# Nanobody edits against a universal stress protein from Spirulina

Target sequence: MDKTPDQAIPFAEPKAITRILVAVDPRNTNPQVFAQALHLAQLHQSELHICHCLHDLLPPASGAFAGGSLGMYGGSFSPELFEQSQSLIQQEWERVNLWLQQFIDQAQSQGVKATAHHGEGDPGFYICKAAQDWHADLVVVGRRGRSGISEMLMGSVSNHVVHHAPCAVFVVQ

Starting nanobody, numbered sequentially along the chain: QVQLVESGGGLVQVGGSLRLSCVVSGSDFSKYFVGWYRQAPGKRREMVADIFSDGDAAYAGSVKGRFTISRDNAKKTSYLQMNNVKPEDTGVYYCRLLEGDDYWGQGTQVTVSS

Predicted complex (target, then binder):
Amino acid sequence: MDKTPDQAIPFAEPKAITRILVAVDPRNTNPQVFAQALHLAQLHQSELHICHCLHDLLPPASGAFAGGSLGMYGGSFSPELFEQSQSLIQQEWERVNLWLQQFIDQAQSQGVKATAHHGEGDPGFYICKAAQDWHADLVVVGRRGRSGISEMLMGSVSNHVVHHAPCAVFVVQ
Amino acid sequence: QVQLVESGGGLVQVGGSLRLSCVVSGSDFSKYFVGWYRQAPGKRREMVADIFSDGDAAYAGSVKGRFTISRDNAKKTSYLQMNNVKPEDTGVYYCRLLEGDDYWGQGTQVTVSS
Repeated sequence: MDKTPDQAIPFAEPKAITRILVAVDPRNTNPQVFAQALHLAQLHQSELHICHCLHDLLPPASGAFAGGSLGMYGGSFSPELFEQSQSLIQQEWERVNLWLQQFIDQAQSQGVKATAHHGEGDPGFYICKAAQDWHADLVVVGRRGRSGISEMLMGSVSNHVVHHAPCAVFVVQ
Repeated sequence: QVQLVESGGGLVQVGGSLRLSCVVSGSDFSKYFVGWYRQAPGKRREMVADIFSDGDAAYAGSVKGRFTISRDNAKKTSYLQMNNVKPEDTGVYYCRLLEGDDYWGQGTQVTVSS
């Protein structure tokens, strides 16, 4: 028979939040994601790290990548399409660099030490690895679902982060 | 004090291979990811590859399948193996350590000649 309603609860001391990583996405520009992360960093006197992961921008039909356009399917590839996709990739990197600098500038104007970086690949995986290796105490992400059908659902990136992040996750609705 | 020193750059023919090294000092290297970046003349610096503390890697699409990033935690060194190099791979290659502060090496020049 359980008789332990009188047992004292061993309340824990909270872990400090000294390193906050915020994942930003230009296609999902909920301004509250960064605003809340910055506000938390101010309240906790945390360092803020701003992370973005570009999706793989190479077209899957491009015969120019080394892995195997030749011979396997016998089709022709378009050098013009490959050159166009390479130019778009470089333009995207440029835009992301300039865009990330705006977040750094805003954080610094508010007295928060901030750094940023971006990578390429699977965003959920990349954000979790960055949080792990930057030793984030908190990861801030947006929820992402905006359509009427998916309004209650998390986006694939935020869902992956909630399940795999090495630390606490703050999901901004 | 954290210091990053790249080496291994030089002249390489189109289709050839080159191996770059980044030696890191003043850091607990094994706990942090290392990035490799490059900057072509007149262009901004761009990501090439990242190697995470557990050995997982992420690559820019332009180098995937041709370049391989690796690390040796005992030597506090990251390597970038560049195979099947192309003229567009020409540039200064930098390594980066994000250990809280953002640390960069001085860069090593890679020049691909036809």

All structures and binding outcomes here are computed predictions, and none has been measured in an experiment.

## F52W/D56N/Y59M

With F52W/D56N/Y59M, computed binding falls far below the starting design, our first baseline. In CDR2, binder Phe52 lies against target Tyr126, Lys129 and Asp133, Asp56 forms a salt bridge with Lys129, and Tyr59 only grazes target Glu120. The mutant cannot be placed reliably, so extra bulk at 52 and lost charge at 56 are only suspects.

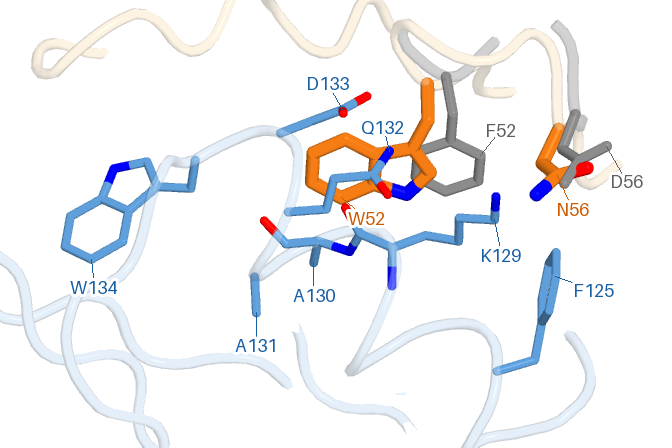
F52W and D56N overlaid on the baseline pose near target Phe125, Lys129 and Asp133, with old side chains gray, new ones orange and target residues blue. Dashes in these pictures mark polar contacts in a single prediction; only those that persist from model to model count as bonds in the text.

## D56E/L98Y

D56E/L98Y is expected to hurt badly. Binder Leu98, in CDR3, sits among target His49, Thr115, His117 and Trp134, where tyrosine may be too large. Glu56 keeps the charge but changes its reach. With no dependable pose, neither idea can be checked.

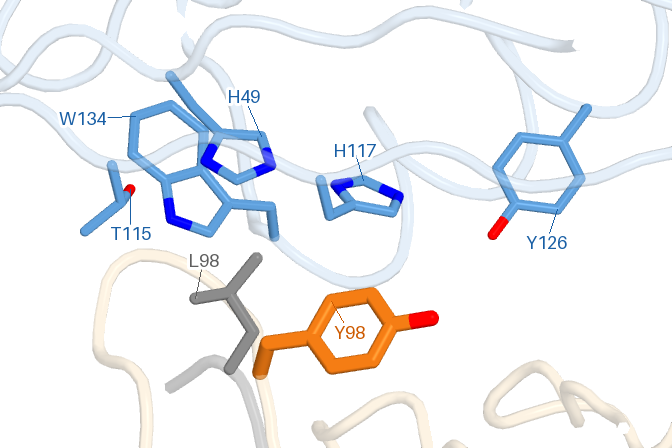
L98Y overlaid on the baseline pose among target His49, Thr115, His117 and Trp134.

## D56L/D101W

Computed binding goes down with D56L/D101W. Binder Leu56 still touches target Lys129 and CDR3's Trp101 touches target Lys113, but both salt bridges are gone and position 56 leaves target Phe125. Nonpolar contact seems a poor substitute for charge pairing at one or both sites.

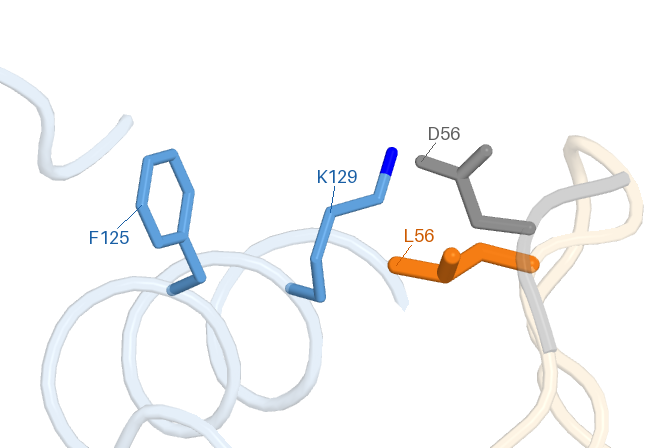
D56L beside target Phe125 and Lys129.

## K31S/A58V/L98I

K31S/A58V/L98I is expected to help, and becomes the baseline. In CDR1, binder Ser31 keeps the backbone hydrogen bond to target His135. Val58 offers target Tyr126 more nonpolar surface than alanine did, while Ile98 keeps target His49 and His117 but loses Thr115 and Trp134. These contacts do not clearly explain the gain.

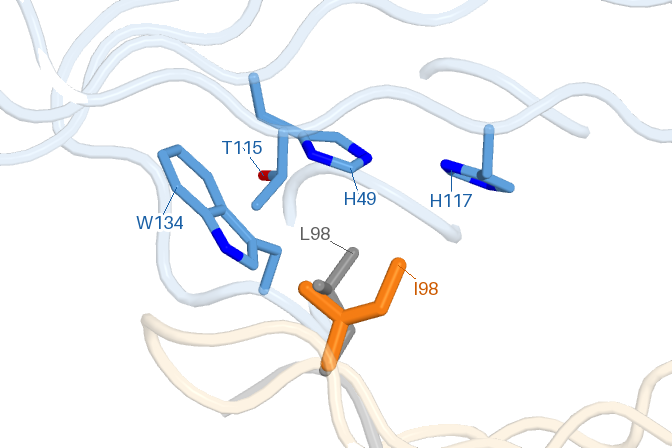
L98I with target His49, Thr115, His117 and Trp134.

## S31E/F33W/D54E

For S31E/F33W/D54E, computed binding drops steeply and the pose becomes uncertain. In the baseline, binder Phe33 rests on target His117 and Asp133, and Asp54 forms another salt bridge to target Lys129. Tryptophan may crowd its site, though either new glutamate could also be responsible.

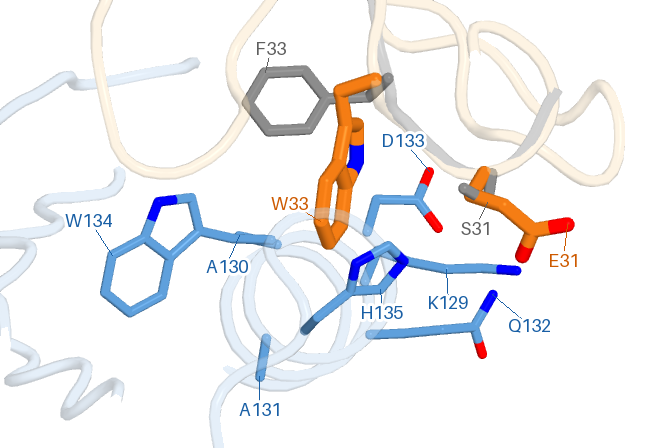
F33W and S31E overlaid on the baseline pose near target Asp133, Trp134 and His135.

## D50E/S53N

D50E/S53N is expected to hurt a great deal. Binder Asp50 hydrogen-bonds to target Tyr126, and Ser53 bonds to target Asp133 through both backbone and side chain. The replacements are polar but longer, which could upset close-range bonds, although there is no trustworthy complex to inspect.

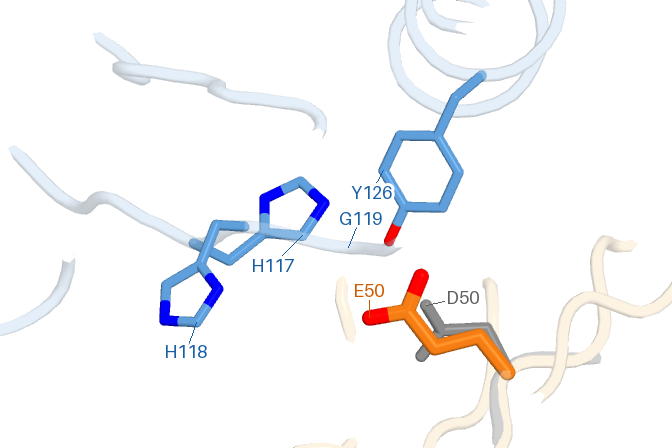
D50E overlaid on the baseline pose near target His117 and Tyr126.

## S31R/D56A/I98L

S31R/D56A/I98L sends computed binding down. Binder Arg31 adds packing on target His135, and Leu98 trades target His117 for Thr115 and Trp134. Ala56 gives up the salt bridge to target Lys129 and only brushes Phe125, which looks like the likeliest cost.

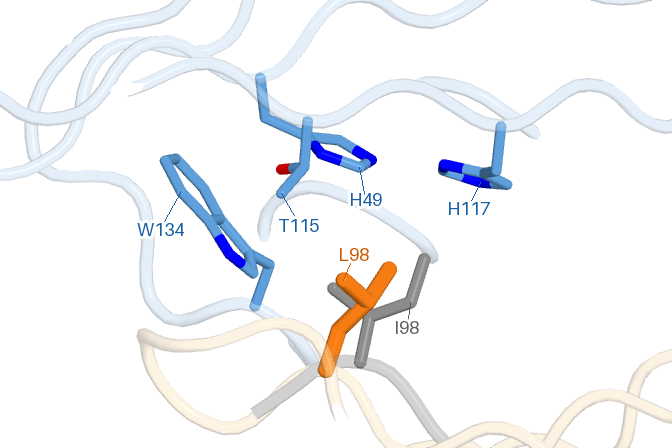
I98L among target His49, Thr115, His117 and Trp134.

## G100S/D101E

Computed binding goes up with G100S/D101E, making this mutant the baseline. Binder Gly100 made only glancing contacts, whereas Ser100 hydrogen-bonds to target Glu47 and, through the backbone, to Lys113. Glu101 keeps the Lys113 salt bridge and adds packing there. The unedited binder Glu99 also gains backbone hydrogen bonds to target Arg19 and Trp134, suggesting that the whole CDR3 tip settles more closely.

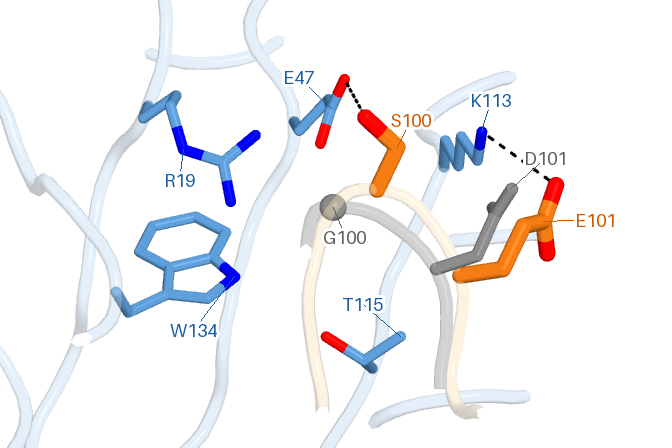
G100S and D101E with target Arg19, Glu47, Lys113 and Trp134.

## Y32H/A57Y

Y32H/A57Y is expected to help, and both edits join the baseline. Binder His32 still lies against target His135 but lacks tyrosine's hydrogen bond. Tyr57 just reaches target Phe125, where alanine had no consistent contact, and Ser100 loses its backbone bond to target Lys113. The improvement is not evident from these contacts.

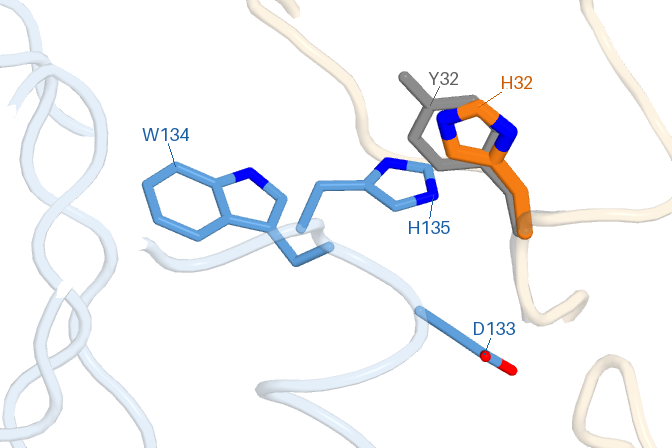
Y32H near target Asp133, Trp134 and His135.

## S53G/Y59D

Computed binding goes down sharply with S53G/Y59D. Binder Gly53 retains the backbone bond to target Asp133, but the serine hydroxyl's bonds to target Gln132 and Asp133 disappear. Asp59 remains at the fringe, bringing a negative charge near target Glu120. Lost hydrogen bonds and charge repulsion are both plausible causes.

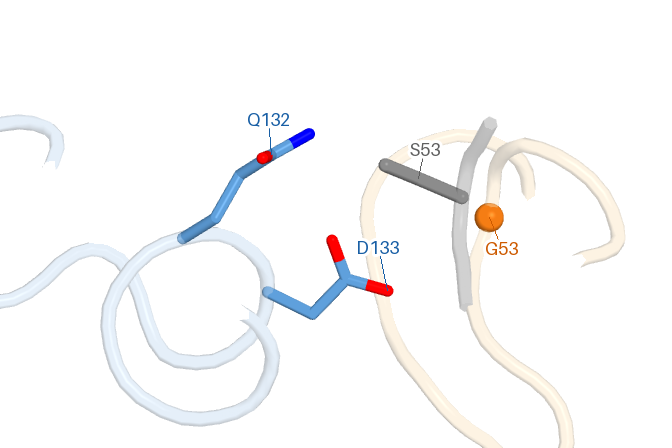
S53G beside target Gln132 and Asp133.

## F33P/I98L

F33P/I98L is expected to hurt severely, and yields no reliable pose. Proline removes the binder ring that rests on target His117 and Asp133, and also constrains the backbone. It is the stronger suspect, since earlier designs docked with leucine at 98. By this baseline, binder Ile98 reaches target Thr115 and Trp134 as well as His49 and His117.

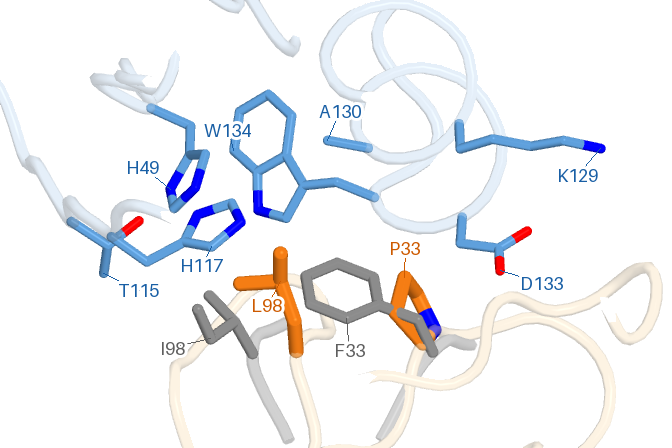
I98L and F33P overlaid on the baseline pose near target His49, His117, Asp133 and Trp134.

## S53Y/E99Q

With S53Y/E99Q, computed binding plunges and the binder's placement is unresolved. Tyrosine probably cannot fit where the small Ser53 bonds to target Gln132 and Asp133. Binder Glu99 makes backbone bonds to target Arg19 and Trp134 that glutamine could in principle keep, though losing its charge may matter.

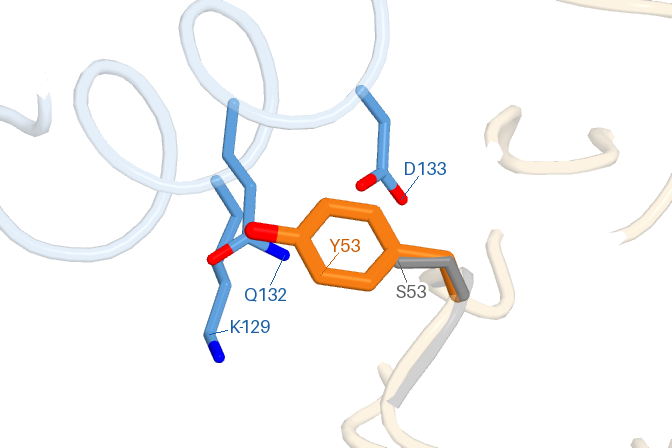
S53Y overlaid on the baseline pose near target Lys129, Gln132 and Asp133.

## S31R/E101D

S31R/E101D leaves computed binding about level, and the baseline stays. Binder Arg31 preserves serine's hydrogen bonds to target His135 and adds packing, while Asp101 maintains the salt bridge to target Lys113. Unless the effects cancel, both positions tolerate a change in length.

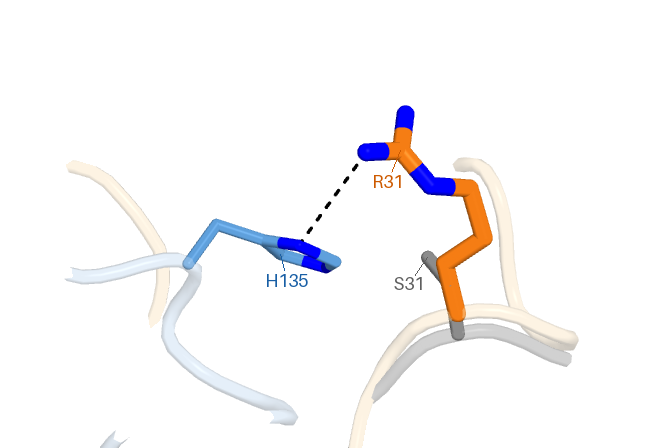
S31R beside target His135.

## F52Y/S100R

F52Y/S100R is expected to hurt heavily. Binder Tyr52 stays on target Lys129 and Asp133 but leaves Tyr126, and binder Asp50 and Val58 lose Tyr126 too. The added hydroxyl may displace this whole cluster. Meanwhile, binder Arg100 swaps the hydrogen bond to target Glu47 for a backbone bond to Lys113, so it may share the blame.

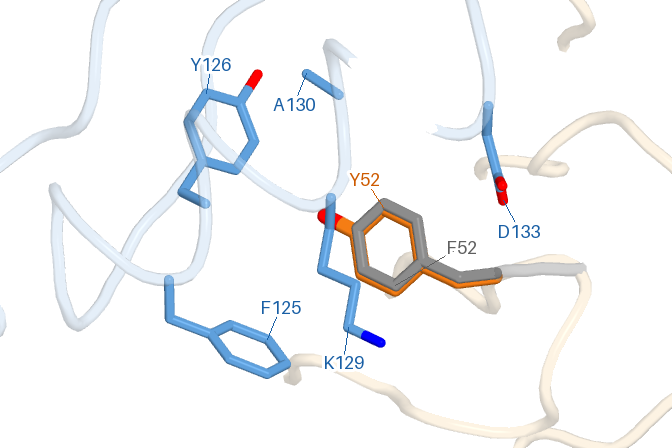
F52Y with target Phe125, Tyr126, Lys129 and Asp133.

## F33Y/F52E/D56Y

Computed binding goes far down for F33Y/F52E/D56Y, with no credible pose. Binder position 33 gains a hydroxyl, 52 trades its ring for a negative charge near target Asp133, and 56 loses the acid that pairs with target Lys129. Any of these could disrupt the fit.

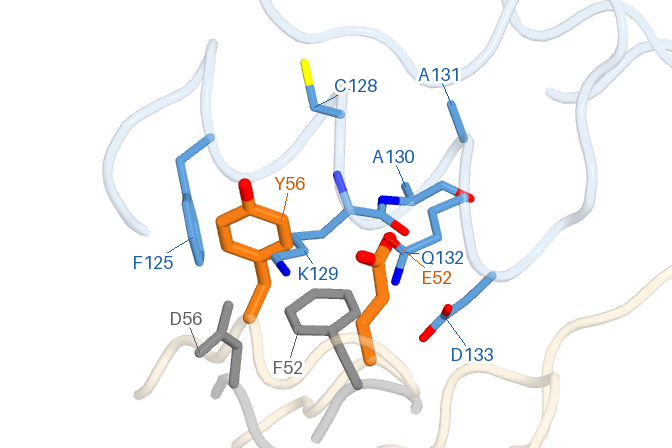
F52E and D56Y overlaid on the baseline pose near target Phe125, Lys129 and Asp133.

## D56S/S100G

D56S/S100G is expected to hurt. Binder Ser56 only skims target Phe125 and Lys129, with no salt bridge. Gly100 makes a backbone bond to target Lys113 but cannot replace serine's bond to Glu47. Both losses may contribute.

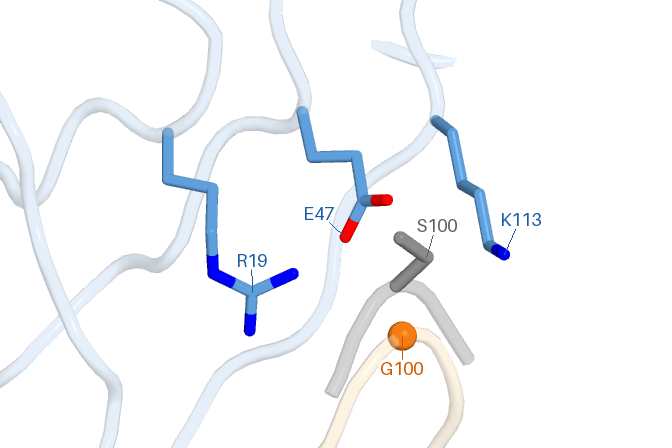
S100G near target Arg19, Glu47 and Lys113.

## The resulting design

The best design carries K31S/Y32H/A57Y/A58V/L98I/G100S/D101E. Its computed binding is far above the starting design's, and its interface is predicted with confidence.

Final sequence: QVQLVESGGGLVQVGGSLRLSCVVSGSDFSSHFVGWYRQAPGKRREMVADIFSDGDYVYAGSVKGRFTISRDNAKKTSYLQMNNVKPEDTGVYYCRLIESEDYWGQGTQVTVSS

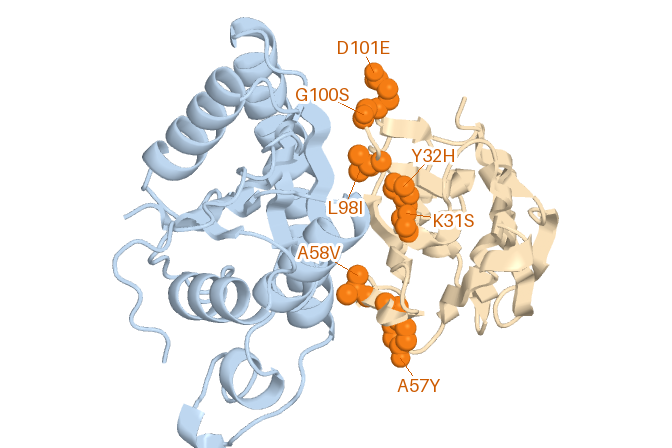
The final complex, with the target pale blue, the binder pale orange and side chains that differ from the start as orange spheres.

## What this target wants from a binder

Along the target helix bearing Phe125, Tyr126, Lys129 and Asp133, the predictions favor binder phenylalanines at 33 and 52, aspartates at 50, 54 and 56, a small hydroxyl at 53 and a compact nonpolar residue such as Val58.

In CDR3, they favor an aliphatic side chain at 98 against target His49, Thr115, His117 and Trp134, serine at 100 for target Glu47, and either acid at 101 for target Lys113. Binder Glu99 adds backbone bonds, and position 31, beside target His135, appears permissive. Binder Arg44, Met47, Gly61 and Arg96 also make contacts but were never varied.

The predictions argue against removing the acids that face target lysines, replacing either phenylalanine, or enlarging positions 50, 53 and 98. Because every mutant combines edits, these preferences are inferred from groups of changes rather than isolated residue by residue.